# Antibody Fv design against Pseudomonas aeruginosa biotin carboxyl carrier protein

Target, the biotinyl-binding domain of this acetyl-CoA carboxylase subunit: GNVVRSPMVGTFYRAASPTSANFVEVGQSVKKGDILCIVEAMKMMNHIEAEVSGTIESILVENGQPVEFDQPLFTIV

Starting Fv: VH: QVQLVQSGAEVKKPGSSVKVSCKASGGTFSTLAIHWVRQAPGQGLEWIGRIWPYDDTTNYNQKFKGRATITADKSTSTAYMELSSLRSEDTAVYYCARRDYYKGLDFEYWGQGTLVTVSS VL: QIQLTQSPSSLSASVGDRVTITCSASSSVKAVYWYQQKPGKAPKAWIYYTSNLQSGVPSRFSGSGSGTDYTLTISSLQPEDFATYYCQQVYSSPRTFGGGTKVEIK

Predicted structure:
């Protein structure tokens, strides 16, 4: 499977805003280029996109948690 | 409670290798990185690298790339750091360290340290 | 990579004194993290995200700063505060630490 990793140190968000639906859920099909989450760094909102098409197997980080460079965020099978 | 317990002190000759272990207990082993940091006598702290046990991905301080090898064994919740081609300048206390999942990105959890002495 | 310069490298002060330690980064960072280390022991996480005290850290400690300039302050130095203090950045690889500030009680 594919492991999606954070490209930067920042804060992990599941949705575009606190009132928006999450970008993806476990079991959801995604295509290459689909937005999976946001990593906010230095007050910039960086969309993290799927690099492959497949099904979201795991979401490894809770909303609002800090993440490091190269930290696993999702798995896609 | 997260605990990191390291292997005992080692005395090594120049040119040899050392492998230090770090057994993690309490909390989640696989989803956060285990980091390695060293401190030469009377000196500051120097980051060596880290491993993500989830899939064994590693990142190294370029200073140590080619000499340091960090591995993990999920079945025993143990990380290892091997340093090859040892020199006297590698004499240091070697620590493993890990962040807390819910707090900052600093190292809240540290092993007790492993003294590696490199001498003839 | 980002260099962190701590100042002073060492200091001696009396019980009750206000102590300020600085950490200057060669490039802007979002925050710094502080550790306390006593002789023969591993470092302890002390202040995270610049200003948040770790559990058990006395309220006489505080942290502040932004961009490239950060401080750790002890408002009233106590004998148990004898230690070396290190700042750390985590925003550019490799992670780097300041050179340390050794605090001695007169």
């Amino acid at each position: 499977g594919n492991v999606v990793r954070s490209p930067m140190v920042g804060t992990f968000y599941r949705a575009a805003s606190p009132t928006s639906a999450n970008f993806v859920e476990v079991g959801q099909s995604v295509k290459k280029g689909d937005i999976l989450c946001i990593v906010e760094a230095m007050k910039m909102m960086n969309h993290i996109e799927a690099e492959v098409s497949g099904t979201i197997e795991s979401i490894l980080v809770e909303n609002g948690q800090p993440v490091e460079f190269d930290q696993p965020l999702f798995t896609i099978v | 409670q997260v605990q990191l317990v390291q292997s005992g002190a080692e005395v090594k000759k120049p040119g040899s290798s050392v492998k230090v272990s770090c057994k993690a207990s309490g909390g989640t082993f696989s989803t956060l990185a285990i980091h390695w940091v060293r401190q030469a006598p009377g000196q500051g702290l120097e980051w060596i690298g880290r491993i993500w046990p989830y899939d064994d991905t590693t990142n190294y301080n370029q200073k140590f790339k080619g000499r340091a090898t960090i591995t993990a064994d999920k079945s025993t919740s143990t990380a290892y750091m091997e340093l090859s081609s040892l020199r006297s300048e590698d004499t240091a206390v070697y620590y493993c360290a890990r962040r807390d999942y819910y707090k900052g990105l600093d190292f809240e959890y540290w092993g007790q340290g492993t003294l590696v002495t490199v001498s003839s | 990579q980002i260099q962190l310069t701590q100042s002073p490298s060492s200091l001696s002060a009396s019980v009750g004194d206000r102590v300020t330690i600085t950490c200057s980064a060669s490039s802007s960072v979002k925050a710094v993290y502080w550790y306390q280390q006593k002789p023969g022991k591993a470092p302890k996480a002390w202040i995270y995200y610049t200003s948040n005290l770790q559990s058990g850290v006395p309220s006489r400690f505080s942290g502040s700063g932004s961009g490239t300039d950060y401080t750790l302050t002890i408002s009233s130095l106590q004998p148990e505060d004898f230690a070396t203090y290190y700042c750390q950045q985590v925003y550019s690889s490799p992670r780097t630490f300041g050179g340390g500030t050794k605090v001695e009680i007169k």

The site centres on target residues Gln65 to Pro72, including acidic Glu68 and Asp70, with Arg5 and hydrophobic Val3, Val9 and Leu60 nearby. Heavy CDR-H2 and CDR-H3 make most of the starting contacts, and light CDR-L3 adds the rest. Binder residues are marked heavy or light, and unmarked residues belong to the target. Numbering runs sequentially along each chain. None of these binders has been made or tested, so structures and outcomes alike are predictions.

Variant 1. Heavy W52R replaces a tryptophan lying against Glu68, Asp70, Gln71 and Pro72, and heavy L105V shortens a leucine touching Pro66. By the model, this variant is far less likely to bind than the start. It has no reliable pose, so contacts cannot show which substitution is responsible.

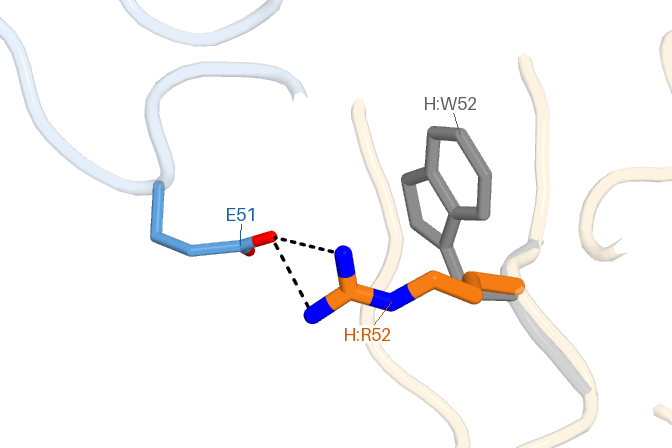
Heavy W52R near target Glu51, with the old binder overlaid on the new pose (old side chain gray, new orange, target blue). Here and below, any dashes link polar atoms that lie close in one sampled model; the text goes by what most predictions agree on, which may be fewer bonds.

Variant 2. Heavy T57Y replaces a threonine hydrogen-bonded to Arg5, and heavy Y102G removes a ring resting on Gln65. The model rates binding far more likely, and this becomes the best design so far. Heavy Tyr57 lies against Arg5 and Asp70, the heavy Gly102 backbone hydrogen-bonds to Gln65, and heavy Leu105 reaches Val67. Broader packing, the backbone bond or both may explain the gain.

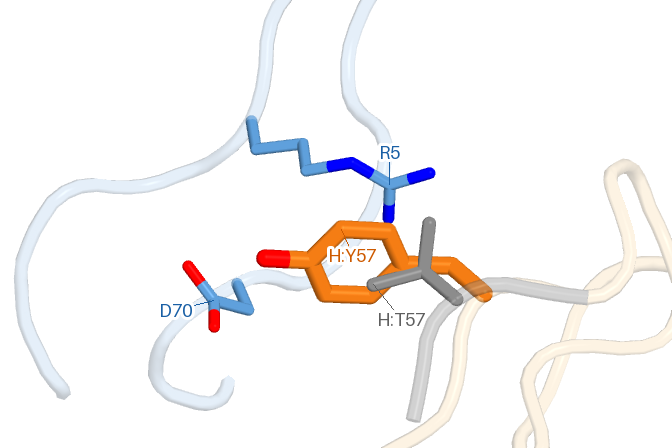
Heavy T57Y with target Arg5 and Asp70.

Variant 3. Heavy D55L puts leucine in place of an aspartate salt-bridged to Arg5. Binding is predicted to be far less likely. The leucine touches Val3 and Pro72, while heavy Trp52 loses Glu68 and Asp70. Hydrophobic contact seems a poor exchange for the charge pair.

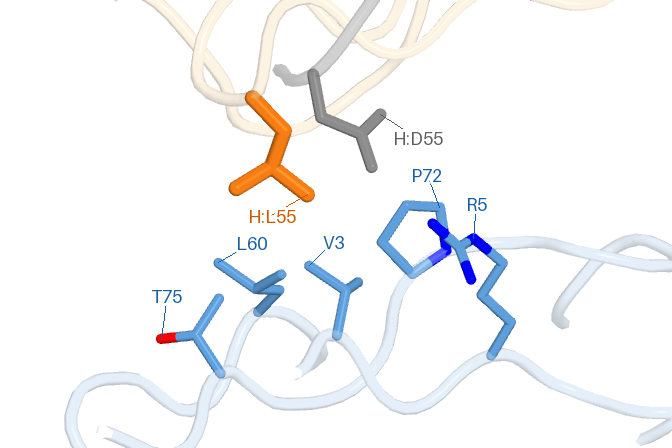
Heavy D55L with target Val3, Arg5 and Pro72.

Variant 4. Heavy S30I changes a CDR-H1 serine that has no lasting target contact. The variant is less likely to bind, by the model. Isoleucine finds no stable partner either, though heavy Leu105 gains Val9 and light Tyr49 gains Met42. These contacts do not explain the decline.

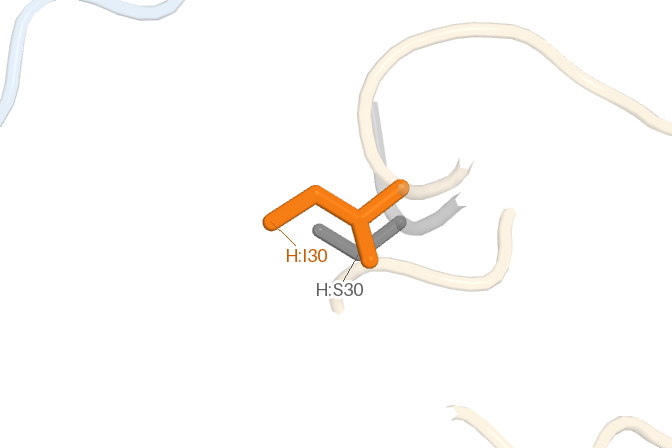
Heavy S30I, with no target residue close enough to draw.

Variant 5. Heavy R50Y replaces a CDR-H2 arginine that forms a salt bridge with Glu68 and a hydrogen bond to the Phe69 backbone. The modelled likelihood of binding falls. Tyrosine keeps the backbone bond and adds one to Asp70, while heavy His35 bonds to Glu68. These bonds apparently cannot replace a positive charge facing the acidic patch.

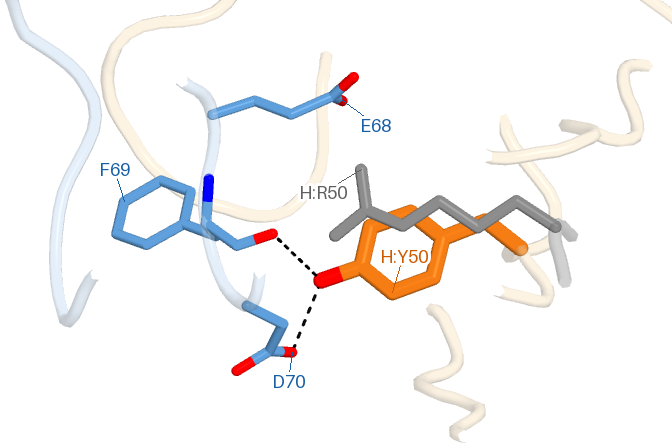
Heavy R50Y with target Glu68, Phe69 and Asp70.

Variant 6. Light K30Y replaces a CDR-L1 lysine that only grazes Glu40 and Met42. The model finds this slightly more likely to bind, and the substitution is kept. The ring settles against Ala41 and Met42, whose nonpolar side chains probably suit it better than they suit lysine.

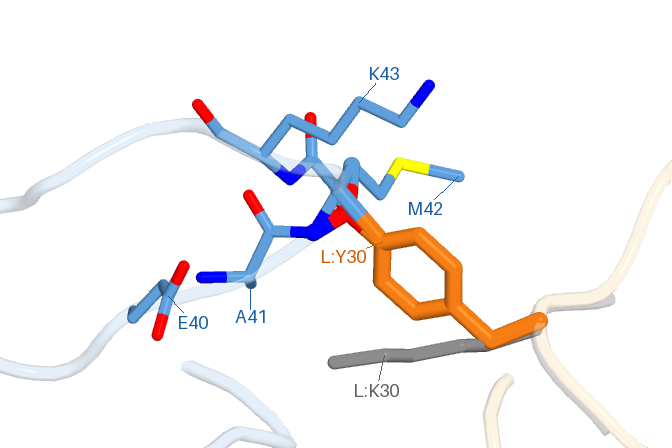
Light K30Y with target Glu40, Ala41 and Met42.

Variant 7. Light Y30L swaps that ring on Ala41 and Met42 for leucine. Predicted binding is about as likely as before, so tyrosine stays. Leucine still touches Met42, while heavy Tyr57 loses a hydrogen bond it makes to Asp70 in the best design so far. Covering Met42 may matter more than having a ring.

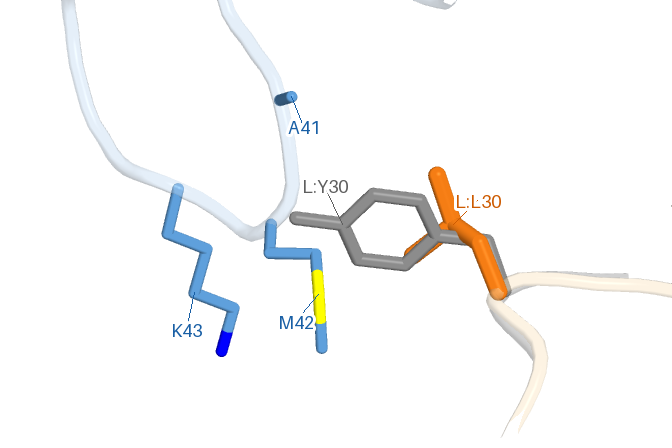
Light Y30L with target Ala41, Met42 and Lys43.

Variant 8. Heavy D55W exchanges the aspartate paired with Arg5 for tryptophan. By the model, the result is far less likely to bind. The indole contacts Leu60 and Pro72, heavy Tyr54 loses Leu60, and heavy Trp52 again loses Glu68 and Asp70. As with leucine, this suggests that the salt bridge helps hold CDR-H2 in place.

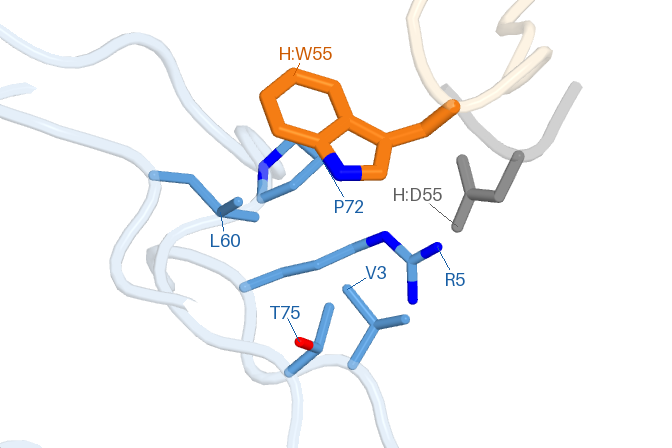
Heavy D55W with target Arg5, Leu60 and Pro72.

Variant 9. Heavy R50F removes the arginine bonded to Glu68 and Phe69, and heavy Y57E replaces the tyrosine on Arg5 and Asp70. Together they make binding far less likely in the model. Phenylalanine only brushes Phe69 and Asp70. Glutamate touches Arg5 but sits near the like charge of Asp70, which loses its hydrogen bond from heavy Asn59. Lost attraction and added repulsion may both contribute, even though heavy Arg99 now pairs with Glu68.

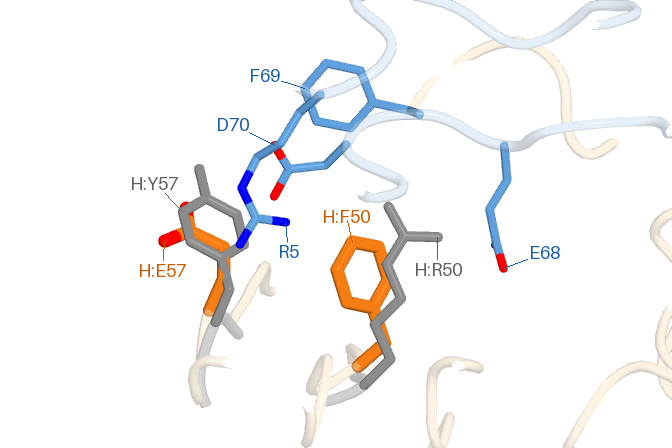
Heavy Y57E and heavy R50F with target Arg5, Glu68, Phe69 and Asp70.

Variant 10. Heavy W52T shrinks the tryptophan covering Glu68 and Asp70 to Pro72, and heavy K103L replaces a lysine skimming Gln65 and Pro66. The model judges binding far less likely and cannot place the binder with confidence. Losing the broad ring is a plausible cause, but the second substitution prevents a firm assignment.

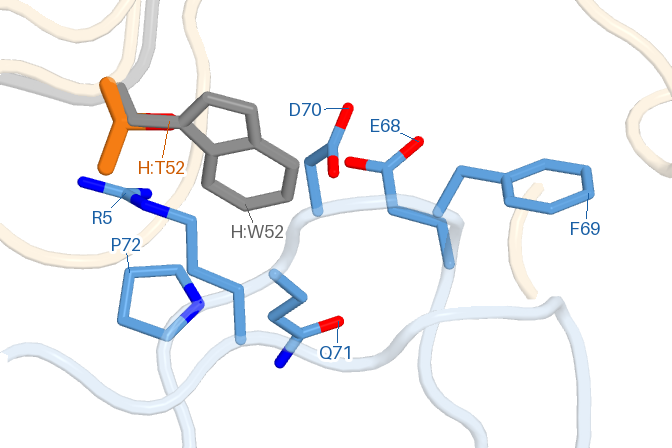
Heavy W52T with target Arg5 and Glu68 to Pro72.

Variant 11. Heavy W52H puts a smaller ring in place of the same tryptophan, and heavy G102L replaces the glycine whose backbone bonds to Gln65. This pair is far less likely to bind, by the model. No dependable pose emerges. Histidine may cover too little surface, or leucine may disturb the CDR-H3 backbone.

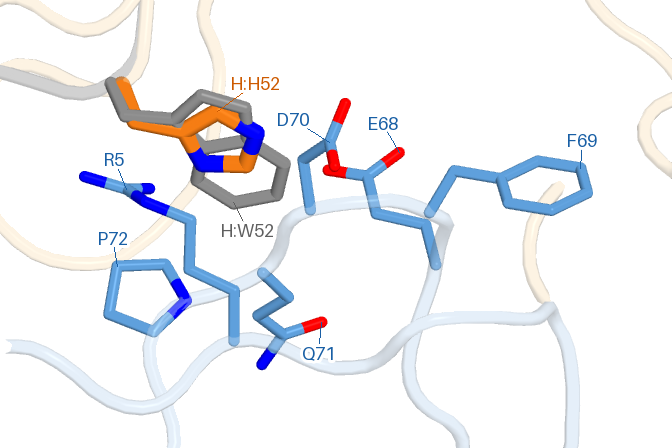
Heavy W52H with target Arg5 and Glu68 to Pro72.

Variant 12. Heavy Y57S trims the tyrosine that lies on Arg5 and hydrogen-bonds to Asp70. The predicted likelihood of binding drops sharply. Serine scarcely reaches Arg5, heavy Arg50 leaves Glu68 and Phe69 for Asp70, and heavy Asn59 loses its bond to Asp70. The tyrosine thus appears to organize neighbouring polar contacts as well as supply packing.

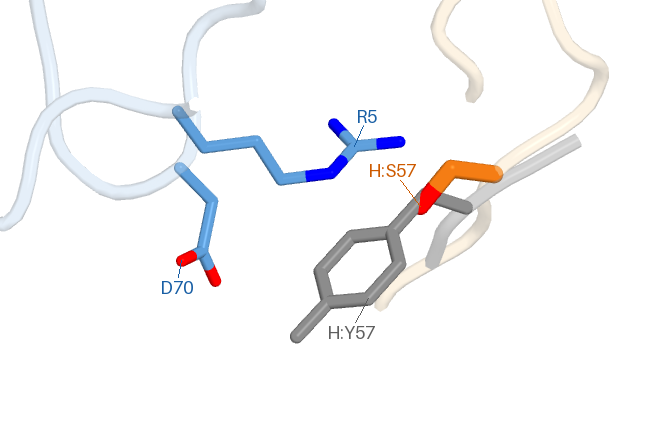
Heavy Y57S with target Arg5 and Asp70.

Variant 13. Heavy Y54L replaces a tyrosine on Leu60 and Thr75, and heavy L105G removes a side chain on Pro66 and Val67. Binding becomes far less likely, according to the model. Heavy Leu54 contacts Val3 and Pro72, the glycine makes no lasting contact, and heavy Tyr101 loses Glu62. Removing the CDR-H3 leucine may loosen that loop.

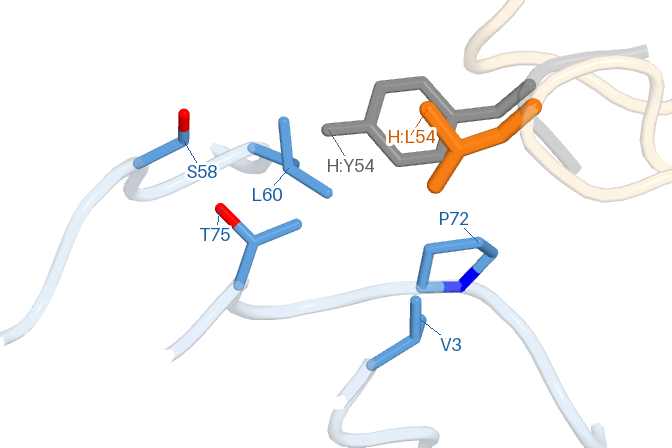
Heavy Y54L with target Val3, Leu60, Pro72 and Thr75.

Variant 14. Heavy Y54L again replaces the tyrosine on Leu60 and Thr75, now with light S93L at a serine lacking stable contact. The variant is slightly more likely to bind, by the model, and both substitutions are kept. Heavy Leu54 meets Val3 and Pro72, and light Leu93 rests on Phe69, a plausible hydrophobic gain. Neither can be credited alone, but the comparison points to heavy L105G as the likely problem in variant 13.

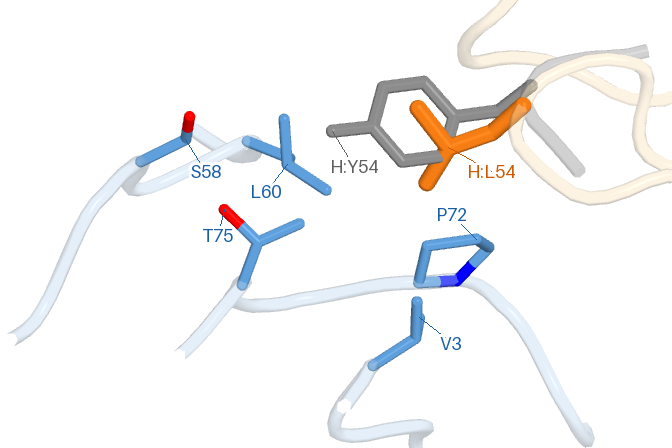
Heavy Y54L among target Val3, Leu60, Pro72 and Thr75.

Variant 15. Heavy W52Y changes the ring over Glu68 and Asp70 to Pro72, and light R95Y replaces an arginine salt-bridged to Glu68. The modelled likelihood of binding is essentially unchanged, and neither is kept. Both tyrosines and heavy His35 hydrogen-bond to Glu68, while heavy Tyr52 still covers Gln71 and Pro72. A large aromatic ring seems to preserve enough packing, and the new bonds may offset the lost salt bridge.

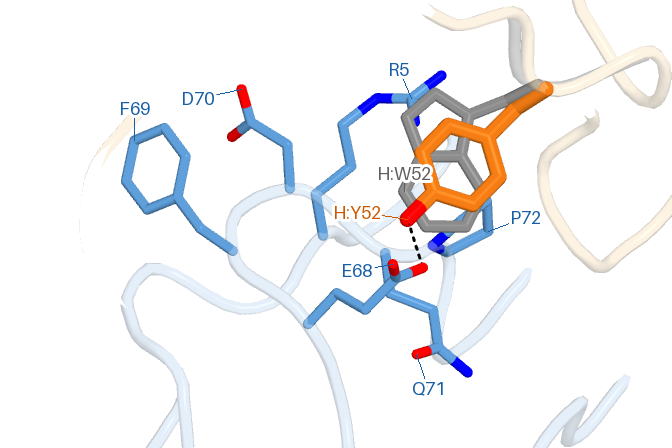
Heavy W52Y with target Glu68, Gln71 and Pro72.

The best design overall is variant 14, carrying heavy Y54L, T57Y and Y102G with light K30Y and S93L. By the model, it is far more likely to bind than the start, and its interface is predicted with confidence.

Final Fv: VH: QVQLVQSGAEVKKPGSSVKVSCKASGGTFSTLAIHWVRQAPGQGLEWIGRIWPLDDYTNYNQKFKGRATITADKSTSTAYMELSSLRSEDTAVYYCARRDYGKGLDFEYWGQGTLVTVSS VL: QIQLTQSPSSLSASVGDRVTITCSASSSVYAVYWYQQKPGKAPKAWIYYTSNLQSGVPSRFSGSGSGTDYTLTISSLQPEDFATYYCQQVYSLPRTFGGGTKVEIK

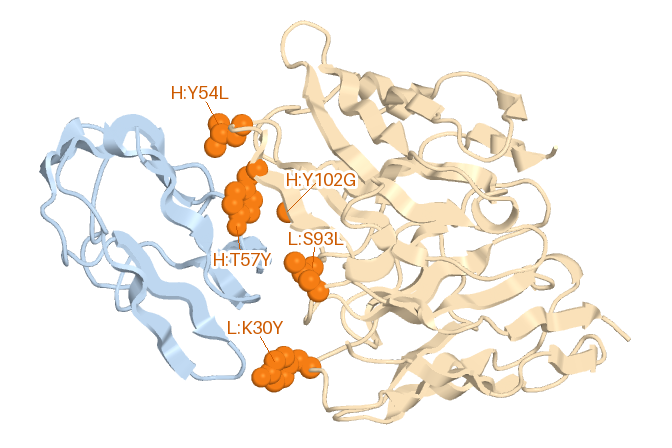
The final complex, with the target pale blue, the binder pale orange and side chains that differ from the start as orange spheres.

The predictions favor a CDR-H2 that matches the target's charges, with heavy Arg50 facing Glu68 and heavy Asp55 facing Arg5. They also favor tyrosine at heavy 57, across Arg5 and Asp70, and a large aromatic ring at heavy 52, over Gln71 and Pro72, although heavy 52 is only ever varied alongside another position.

In CDR-H3, the favored design keeps heavy Arg99, Tyr101 and Gly102 for hydrogen bonds and heavy Leu105 against Pro66 and Val67. Smaller predicted gains come with nonpolar contact at the edges: light 30 on Met42, where tyrosine and leucine do similarly, and the paired leucines at heavy 54 and light 93. The predictions argue against trading the heavy 50 or 55 salt bridges for uncharged bulk, shrinking heavy 57 to serine, placing isoleucine at heavy 30 and, less certainly, putting an acid beside Asp70 or stripping the side chain from heavy 105.